Interviewer: The target is an SseB protein N-terminal domain-containing protein from Planctomycetota.

Target sequence: MEFVSESEVNEVLSSQGIEHDPRGDEKIFLKMNAGDEHVRLHLSTAESPVEPADGATVISVEMERLPQVIEHIIHLLHMDQILLVPVGKWRKVFDAVAFSLAENEDWQEIDAAATVELNTRDPLLCEPQDFHTLIALIGALMNDADSEGQGMLMISPAAPILIEVNPAGAIRIDLGNQVLADELEDAFVR

Starting minibinder: LEEEIQRMRDYNELIRQKKYKKAREYVAAEGGEGPPERARALFAEIDEMLAERLRSFKEKLAR

The two are predicted to dock like this:
């Protein structure tokens, strides 16, 4: 995992039809602007306080399963690269997971390397060899009972895919075309 | 409770030394004659961030 410039990511966001949602002052929210091909999924626990977006397909998932469900989604959507962006700033993320991930050597190296980036939203670029660390990070965030909801955004540089992980027990998935949605619907025929 | 706080202190101390090394490397890559003052500023920022990390952890445990 390596930090990349937020300015480089803004060009990717524009090319994928992903815009800033003006709801927050200190937090970043992204929305997909894909028109008629925009597909929305909402995966949540029964007790999650997070409301699904209008028109979202709602799927129930147990909290303990959400990290594995995210891993499965990454595979089903063929995501070879993931830009990981905190909803707040990195400082809150690193502080929230430090104790839970203190014995994770891969995460220790990332924590040690994060200096000037802690006060930014500079994305972490994740590749397939990093995905196990990404899932461990999401699991650690899900175990943080902070009601302020330090979230994480996952963006594909190659496809119109936006995933928002909310530690309060919800995953929002925005897809910019029906082909991507068909890949997921075939897997979630439960 | 006290044992978990001590584990976090121990982890922070390990990470502090690694972050100091990275900060020195970062300043060295910029070059020039300013490195000592910039390194001290980064060390102070690292110390402040790790102190806040510990403070936030203590507040979480107190809930």
């Amino acid at each position: 995992m390596e930090f990349v410039s937020e300015s480089e990511v803004n060009e990717v966001l524009s090319s994928q039809g992903i815009e800033h949602d003006p709801r927050g002052d200190e937090k970043i929210f992204l929305k997909m602007n894909a028109g008629d091909e925009h597909v929305r999924l909402h995966l949540s626990t029964a007790e999650s306080p997070v409301e699904p977006a209008d028109g979202a397909t709602v799927i129930s998932v147990e909290m303990e399963r959400l990290p594995q469900v995210i891993e499965h989604i990454i595979h089903l959507l063929h995501m070879d690269q993931i830009l990981l962006v905190p909803v707040g700033k990195w400082r809150k993320v690193f502080d929230a997971v430090a104790f839970s991930l203190a014995e994770n050597e891969d995460w220790q190296e990332i924590d040690a390397a994060a200096t000037v980036e802690l006060n930014t939203r500079d994305p972490l670029l994740c590749e397939p060899q990093d995905f196990h660390t990404l899932i461990a990070l999401i699991g650690a965030l899900m175990n943080d009972a902070d009601s302020e909801g330090q979230g994480m955004l996952m963006i594909s540089p190659a496809a119109p895919i936006l995933i928002e992980v909310n530690p309060a027990g919800a995953i929002r998935i925005d897809l910019g075309n029906q082909v991507l949605a068909d890949e997921l619907e075939d897997a979630f025929v439960r | 409770l006290e044992e978990e706080i001590q584990r976090m202190r121990d982890y922070n101390e390990l990470i502090r030394q690694k972050k100091y090394k990275k900060a020195r490397e970062y300043v060295a890559a910029e070059g020039g004659e300013g490195p000592p003052e910039r390194a001290r500023a980064l060390f102070a920022e690292i110390d402040e961030m790790l102190a806040e990390r510990l403070r936030s952890f203590k507040e979480k445990l107190a809930r």

Designer: Every structure and outcome here is computed, with nothing measured in an assay.

Interviewer: Do E4I, R53L and K60N together weaken the binder's interaction with the target?

Designer: Yes, the predicted interaction weakens greatly. Originally, binder Glu4 rests against target Phe99, Arg53 forms salt bridges with target Asp95 and Asp111, and Lys60 pairs with target Asp144. The variant cannot be placed reliably. Losing positive charges opposite an acidic surface may hurt, but the substitutions are not separated here.

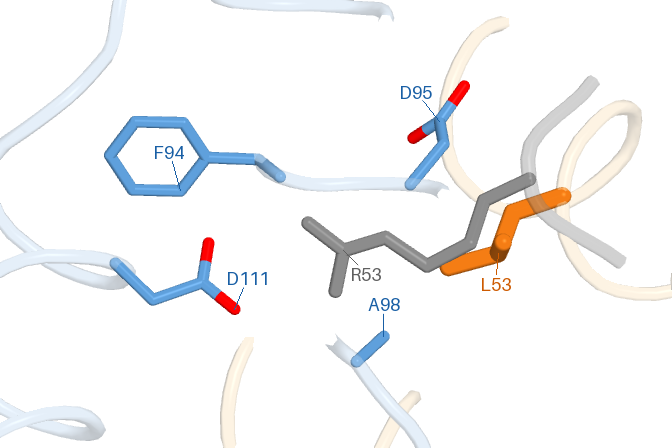
R53L near target Phe94, Asp95, Ala98 and Asp111, with the old side chain gray, the new one orange and target residues blue. In every panel, a dashed line is a polar contact in that particular model; the text counts only contacts that most of the models share.

Interviewer: True or false: L14K strengthens binding.

Designer: False; predicted binding is essentially unchanged. In the binder's first helix, Leu14 only grazes target Gln108, whereas lysine hydrogen-bonds to it. Neighboring contacts grow, but binder Tyr26 loses target Val116, perhaps offsetting them. The starting sequence remains the working design.

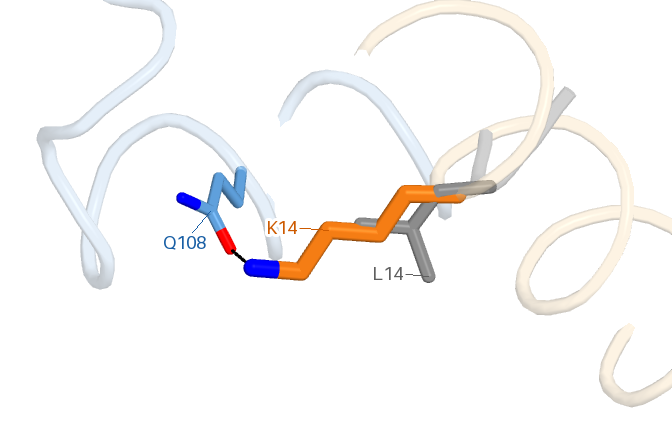
L14K beside target Gln108.

Interviewer: Predict the consequence of E4L alone for target engagement.

Designer: Engagement is predicted to be much weaker. Glutamate at this first-helix position touches target Phe99; with leucine, no dependable arrangement emerges. A hydrophobic side chain would seem to suit an aromatic ring, so the contacts don't explain the loss.

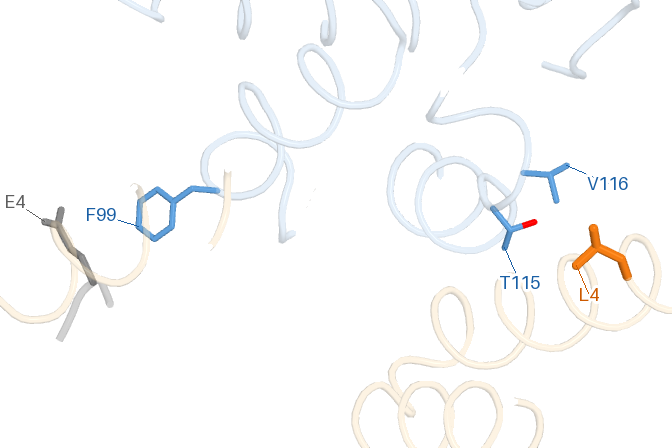
E4L overlaid on the earlier pose, with target Phe99, Thr115 and Val116.

Interviewer: Briefly: M49V and binding?

Designer: It severely impairs predicted binding. Met49, in the binder's second helix, lies against target Arg91 and Leu118, and the valine variant has no trustworthy placement. Valine is shorter, branched and less suited to helices, so it may lack the reach or disturb the backbone.

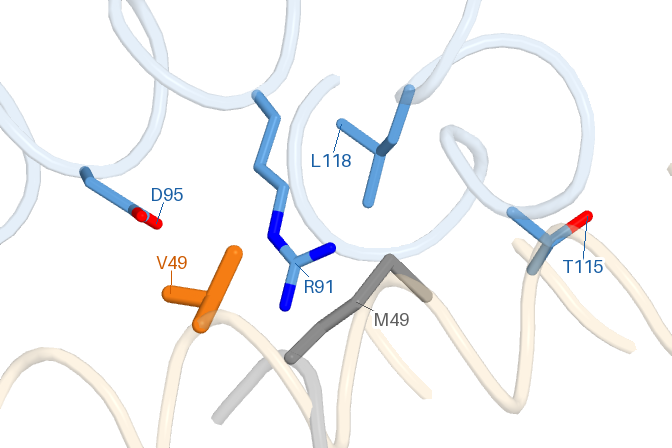
M49V overlaid on the earlier pose, with target Arg91, Asp95, Thr115 and Leu118.

Interviewer: Do E4D, E52A and R53L together weaken the interaction?

Designer: Yes, markedly, in the prediction, and the binder shifts. Its Asp4 still meets target Phe99, and Ala52 brushes target Arg91 where glutamate had no stable contact. Leu53 stays against target Asp95 and Ala98 but cannot make arginine's salt bridges. That is a plausible cause, though again not isolated.

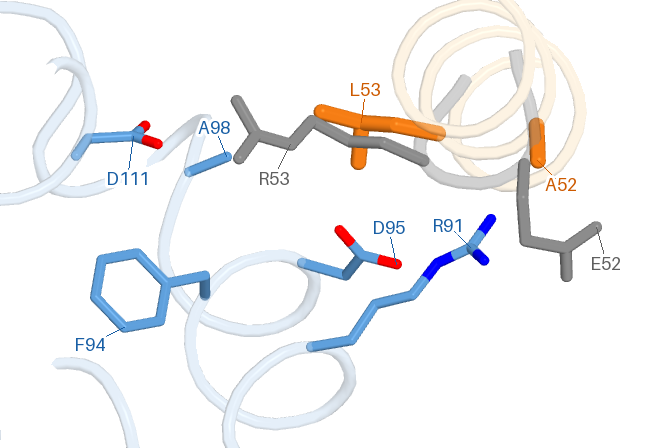
R53L and E52A with target Arg91, Phe94, Asp95, Ala98 and Asp111.

Interviewer: True or false: R7Y strengthens binding.

Designer: False; predicted binding gets far weaker. Arg7, in the binder's first helix, leans on target Phe99, and with tyrosine the complex becomes uncertain. A large, rigid ring may fit poorly where a flexible chain can adapt.

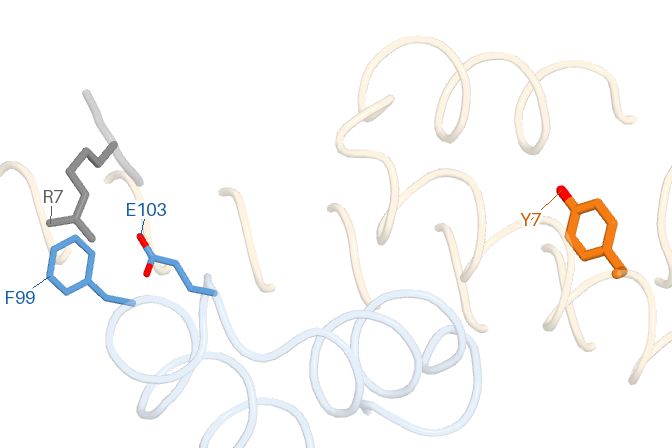
R7Y overlaid on the earlier pose, with target Phe99 and Glu103.

Interviewer: What does K22Y do to target engagement?

Designer: It gives stronger predicted engagement. Lys22, further along the binder's first helix, touches only target Ala113. Tyrosine covers target Ala112 as well and hydrogen-bonds to Glu109, while binder Ile15 picks up target Gln108. Alanines leave room for a broad ring, and the hydroxyl can reach a neighboring acid, which probably explains the gain. This becomes the working design.

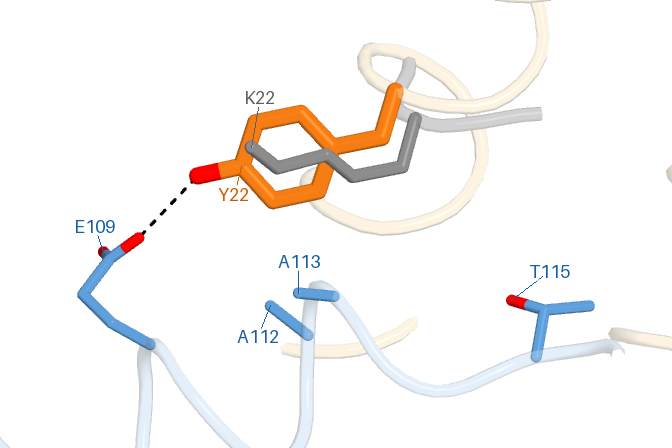
K22Y with target Glu109, Ala112, Ala113 and Thr115.

Interviewer: Briefly: R7H and binding?

Designer: No appreciable effect is predicted. Histidine keeps arginine's contact with target Phe99 and adds target Glu103. So a ring is tolerated here, and tyrosine's difficulty may be its greater bulk. The working design keeps Arg7.

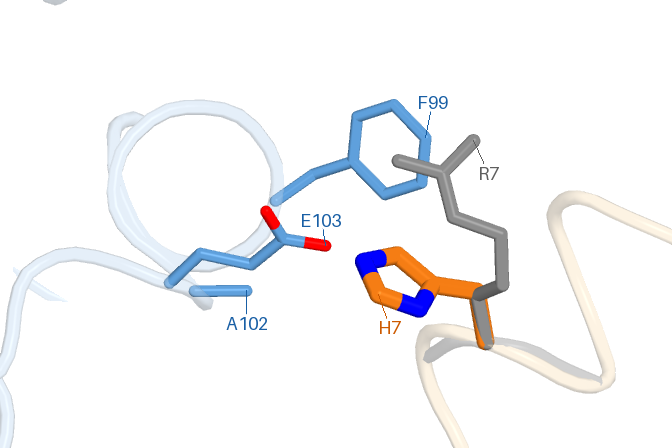
R7H with target Phe99, Ala102 and Glu103.

Interviewer: Does K18R weaken the interaction?

Designer: No, the modelled interaction is essentially unaffected. At this first-helix position, either residue forms a salt bridge with target Glu109 and touches Ala112, as might be expected of long, positive side chains. Binder Ile15 loses target Gln108, with little consequence. Lysine stays.

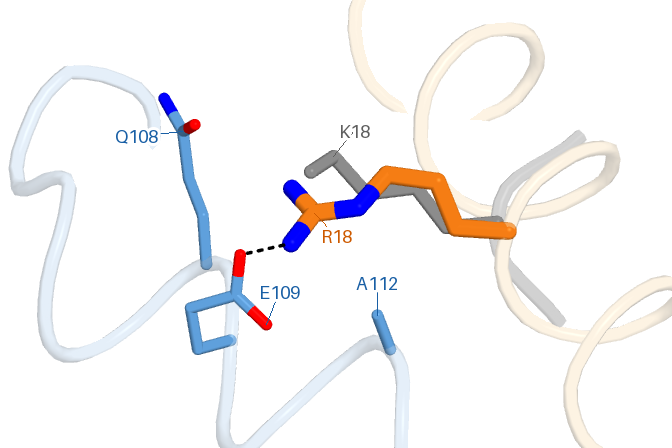
K18R with target Gln108, Glu109 and Ala112.

Interviewer: True or false: F57M strengthens binding.

Designer: False; computed binding drops sharply. Like Phe57, methionine in the binder's second helix contacts target Phe99, but it presumably cannot reproduce the fit between aromatic rings. Binder Tyr22 also loses its hydrogen bond to target Glu109, suggesting that the effect spreads along the interface.

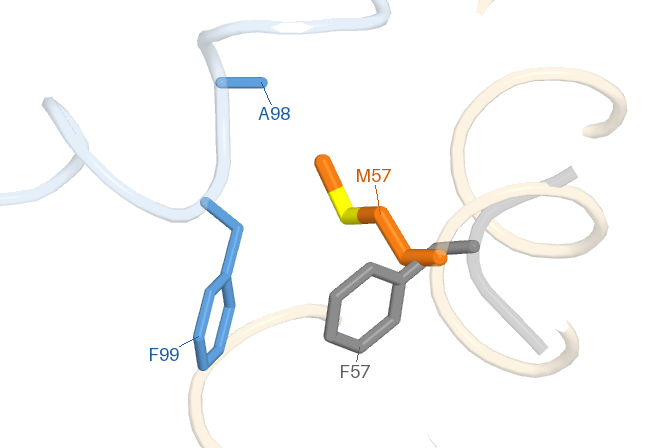
F57M with target Ala98 and Phe99.

Interviewer: What do you expect from K18R, F43K and L54F together?

Designer: Much weaker predicted engagement. No convincing complex forms, so binder position 18's contacts with target Glu109 and Ala112 cannot be confirmed. K18R alone is tolerated, which points toward the second-helix substitutions. Neither Phe43 nor Leu54 consistently touches the target, so replacing them may upset the binder's own fold.

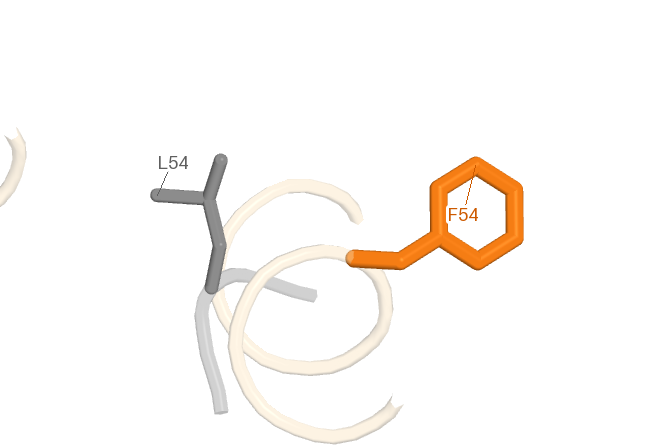
L54F overlaid on the earlier pose, with no target residue close enough to draw.

Interviewer: Briefly: L1S, K18R and G34N, and binding?

Designer: Together they improve predicted binding. Binder Arg18 keeps lysine's contacts with target Glu109 and Ala112 and adds a hydrogen bond to Gln108, while binder Glu45 loses one to target Asn119. Positions 1 and 34 lie in binder loops and make no lasting target contact before or after. Since K18R alone is neutral, the contacts don't settle the cause. All three join the working design.

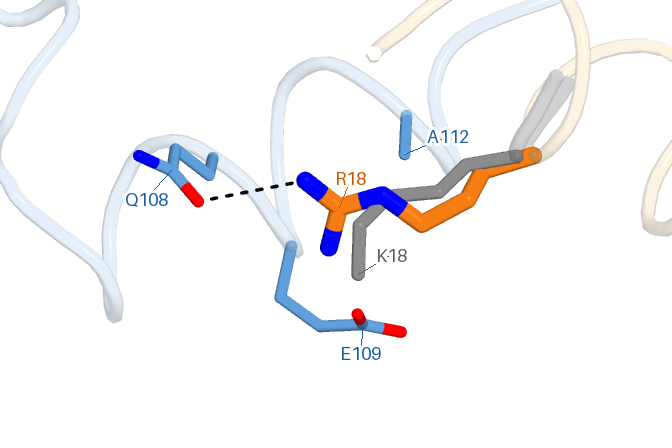
K18R with target Gln108, Glu109 and Ala112.

Interviewer: Does A29E weaken the interaction?

Designer: No, the predicted interaction stays about the same. Neither alanine nor glutamate at this spot in the binder's first helix engages the target, so the added charge probably faces solvent. It is not carried forward.

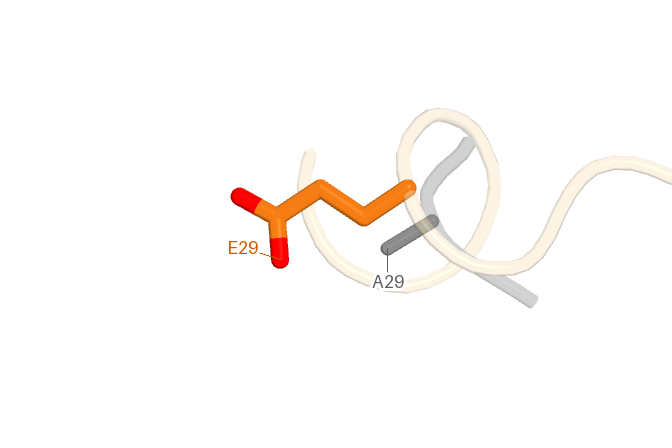
A29E, with no target residue near enough to show.

Interviewer: True or false: the reversal R18K strengthens binding.

Designer: False; predicted binding hardly changes. Lysine gives up the hydrogen bond to target Gln108 but retains Glu109 and Ala112. That bond therefore seems dispensable, and the earlier gain may owe more to L1S, G34N or both. The working design keeps Arg18.

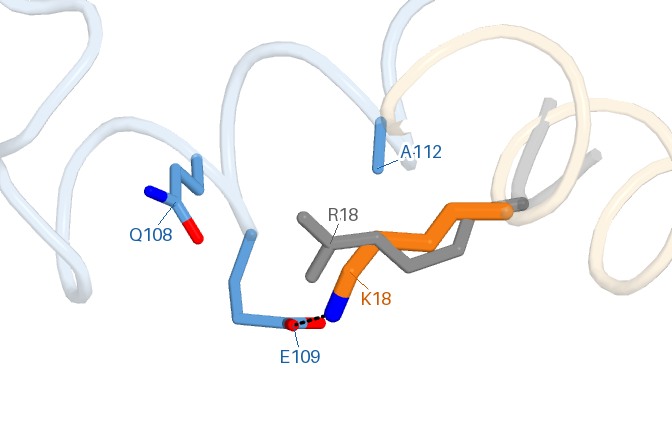
R18K with target Gln108, Glu109 and Ala112.

Interviewer: Predict the consequence of E4K for engagement.

Designer: Probably no change in modelled engagement. Lysine touches target Phe99 as glutamate does, although binder Tyr11 loses target Gln108. Since reversing the charge is tolerated and leucine is not, a long side chain with a charged tip may matter more than the sign. Glu4 stays.

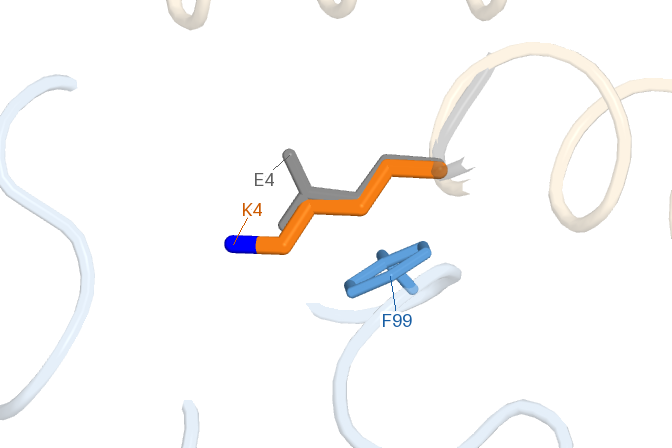
E4K beside target Phe99.

Interviewer: Briefly: I15R, R18M and L42P, and binding?

Designer: They greatly impair predicted binding, and the binder sits differently. Its Ile15 nestles among target Gln108, Asp111 and Ala112; arginine instead makes a salt bridge and a backbone hydrogen bond with Asp111. Met18 loses arginine's contacts, including the salt bridge to target Glu109. Pro42 drops leucine's faint contact with target Val116 and may kink the binder's second helix. Any of these could contribute, and none is kept.

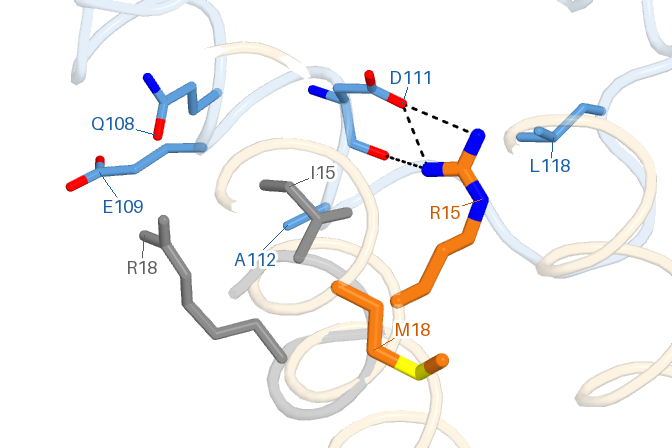
I15R and R18M with target Gln108, Glu109, Asp111, Ala112 and Leu118.

Interviewer: Which design comes out best overall?

Designer: The one carrying L1S, K18R, K22Y and G34N. Its predicted binding is far better than the starting design's, and its interface is modelled with confidence.

Final sequence: SEEEIQRMRDYNELIRQRKYKYAREYVAAEGGENPPERARALFAEIDEMLAERLRSFKEKLAR

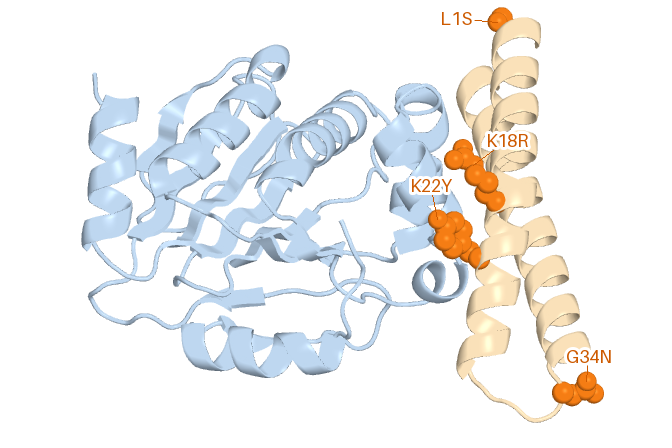
The final complex, with the target pale blue, the binder pale orange and side chains that differ from the start as orange spheres.

Interviewer: What does this target want from a binder?

Designer: The predictions favor close nonpolar contact combined with positive charges opposite the target's acids. Around target Phe99, they favor aromatic Phe57 on the binder, a long charged residue at position 4, and arginine or histidine at 7. Binder Met49 supplies reach toward target Arg91 and Leu118. At binder position 22, they favor tyrosine, covering target Ala112 and Ala113 and bonding to Glu109.

Lysine and arginine serve equally at binder position 18, opposite target Glu109. Binder Arg53 pairs with target Asp95 and Asp111, Lys19 with Asp111, and Lys60 with Asp144, while binder Met8, Tyr11 and Ile15 fill the surface between target Ala98 and Ala112. These look worth keeping, though none is tested individually.

The predictions disfavor leucine at binder position 4, tyrosine at 7, valine at 49 and methionine at 57. Less certainly, because the evidence comes from combined substitutions, they argue against removing the salt bridges, replacing hydrophobic residues that may support the fold, or putting proline in the second helix.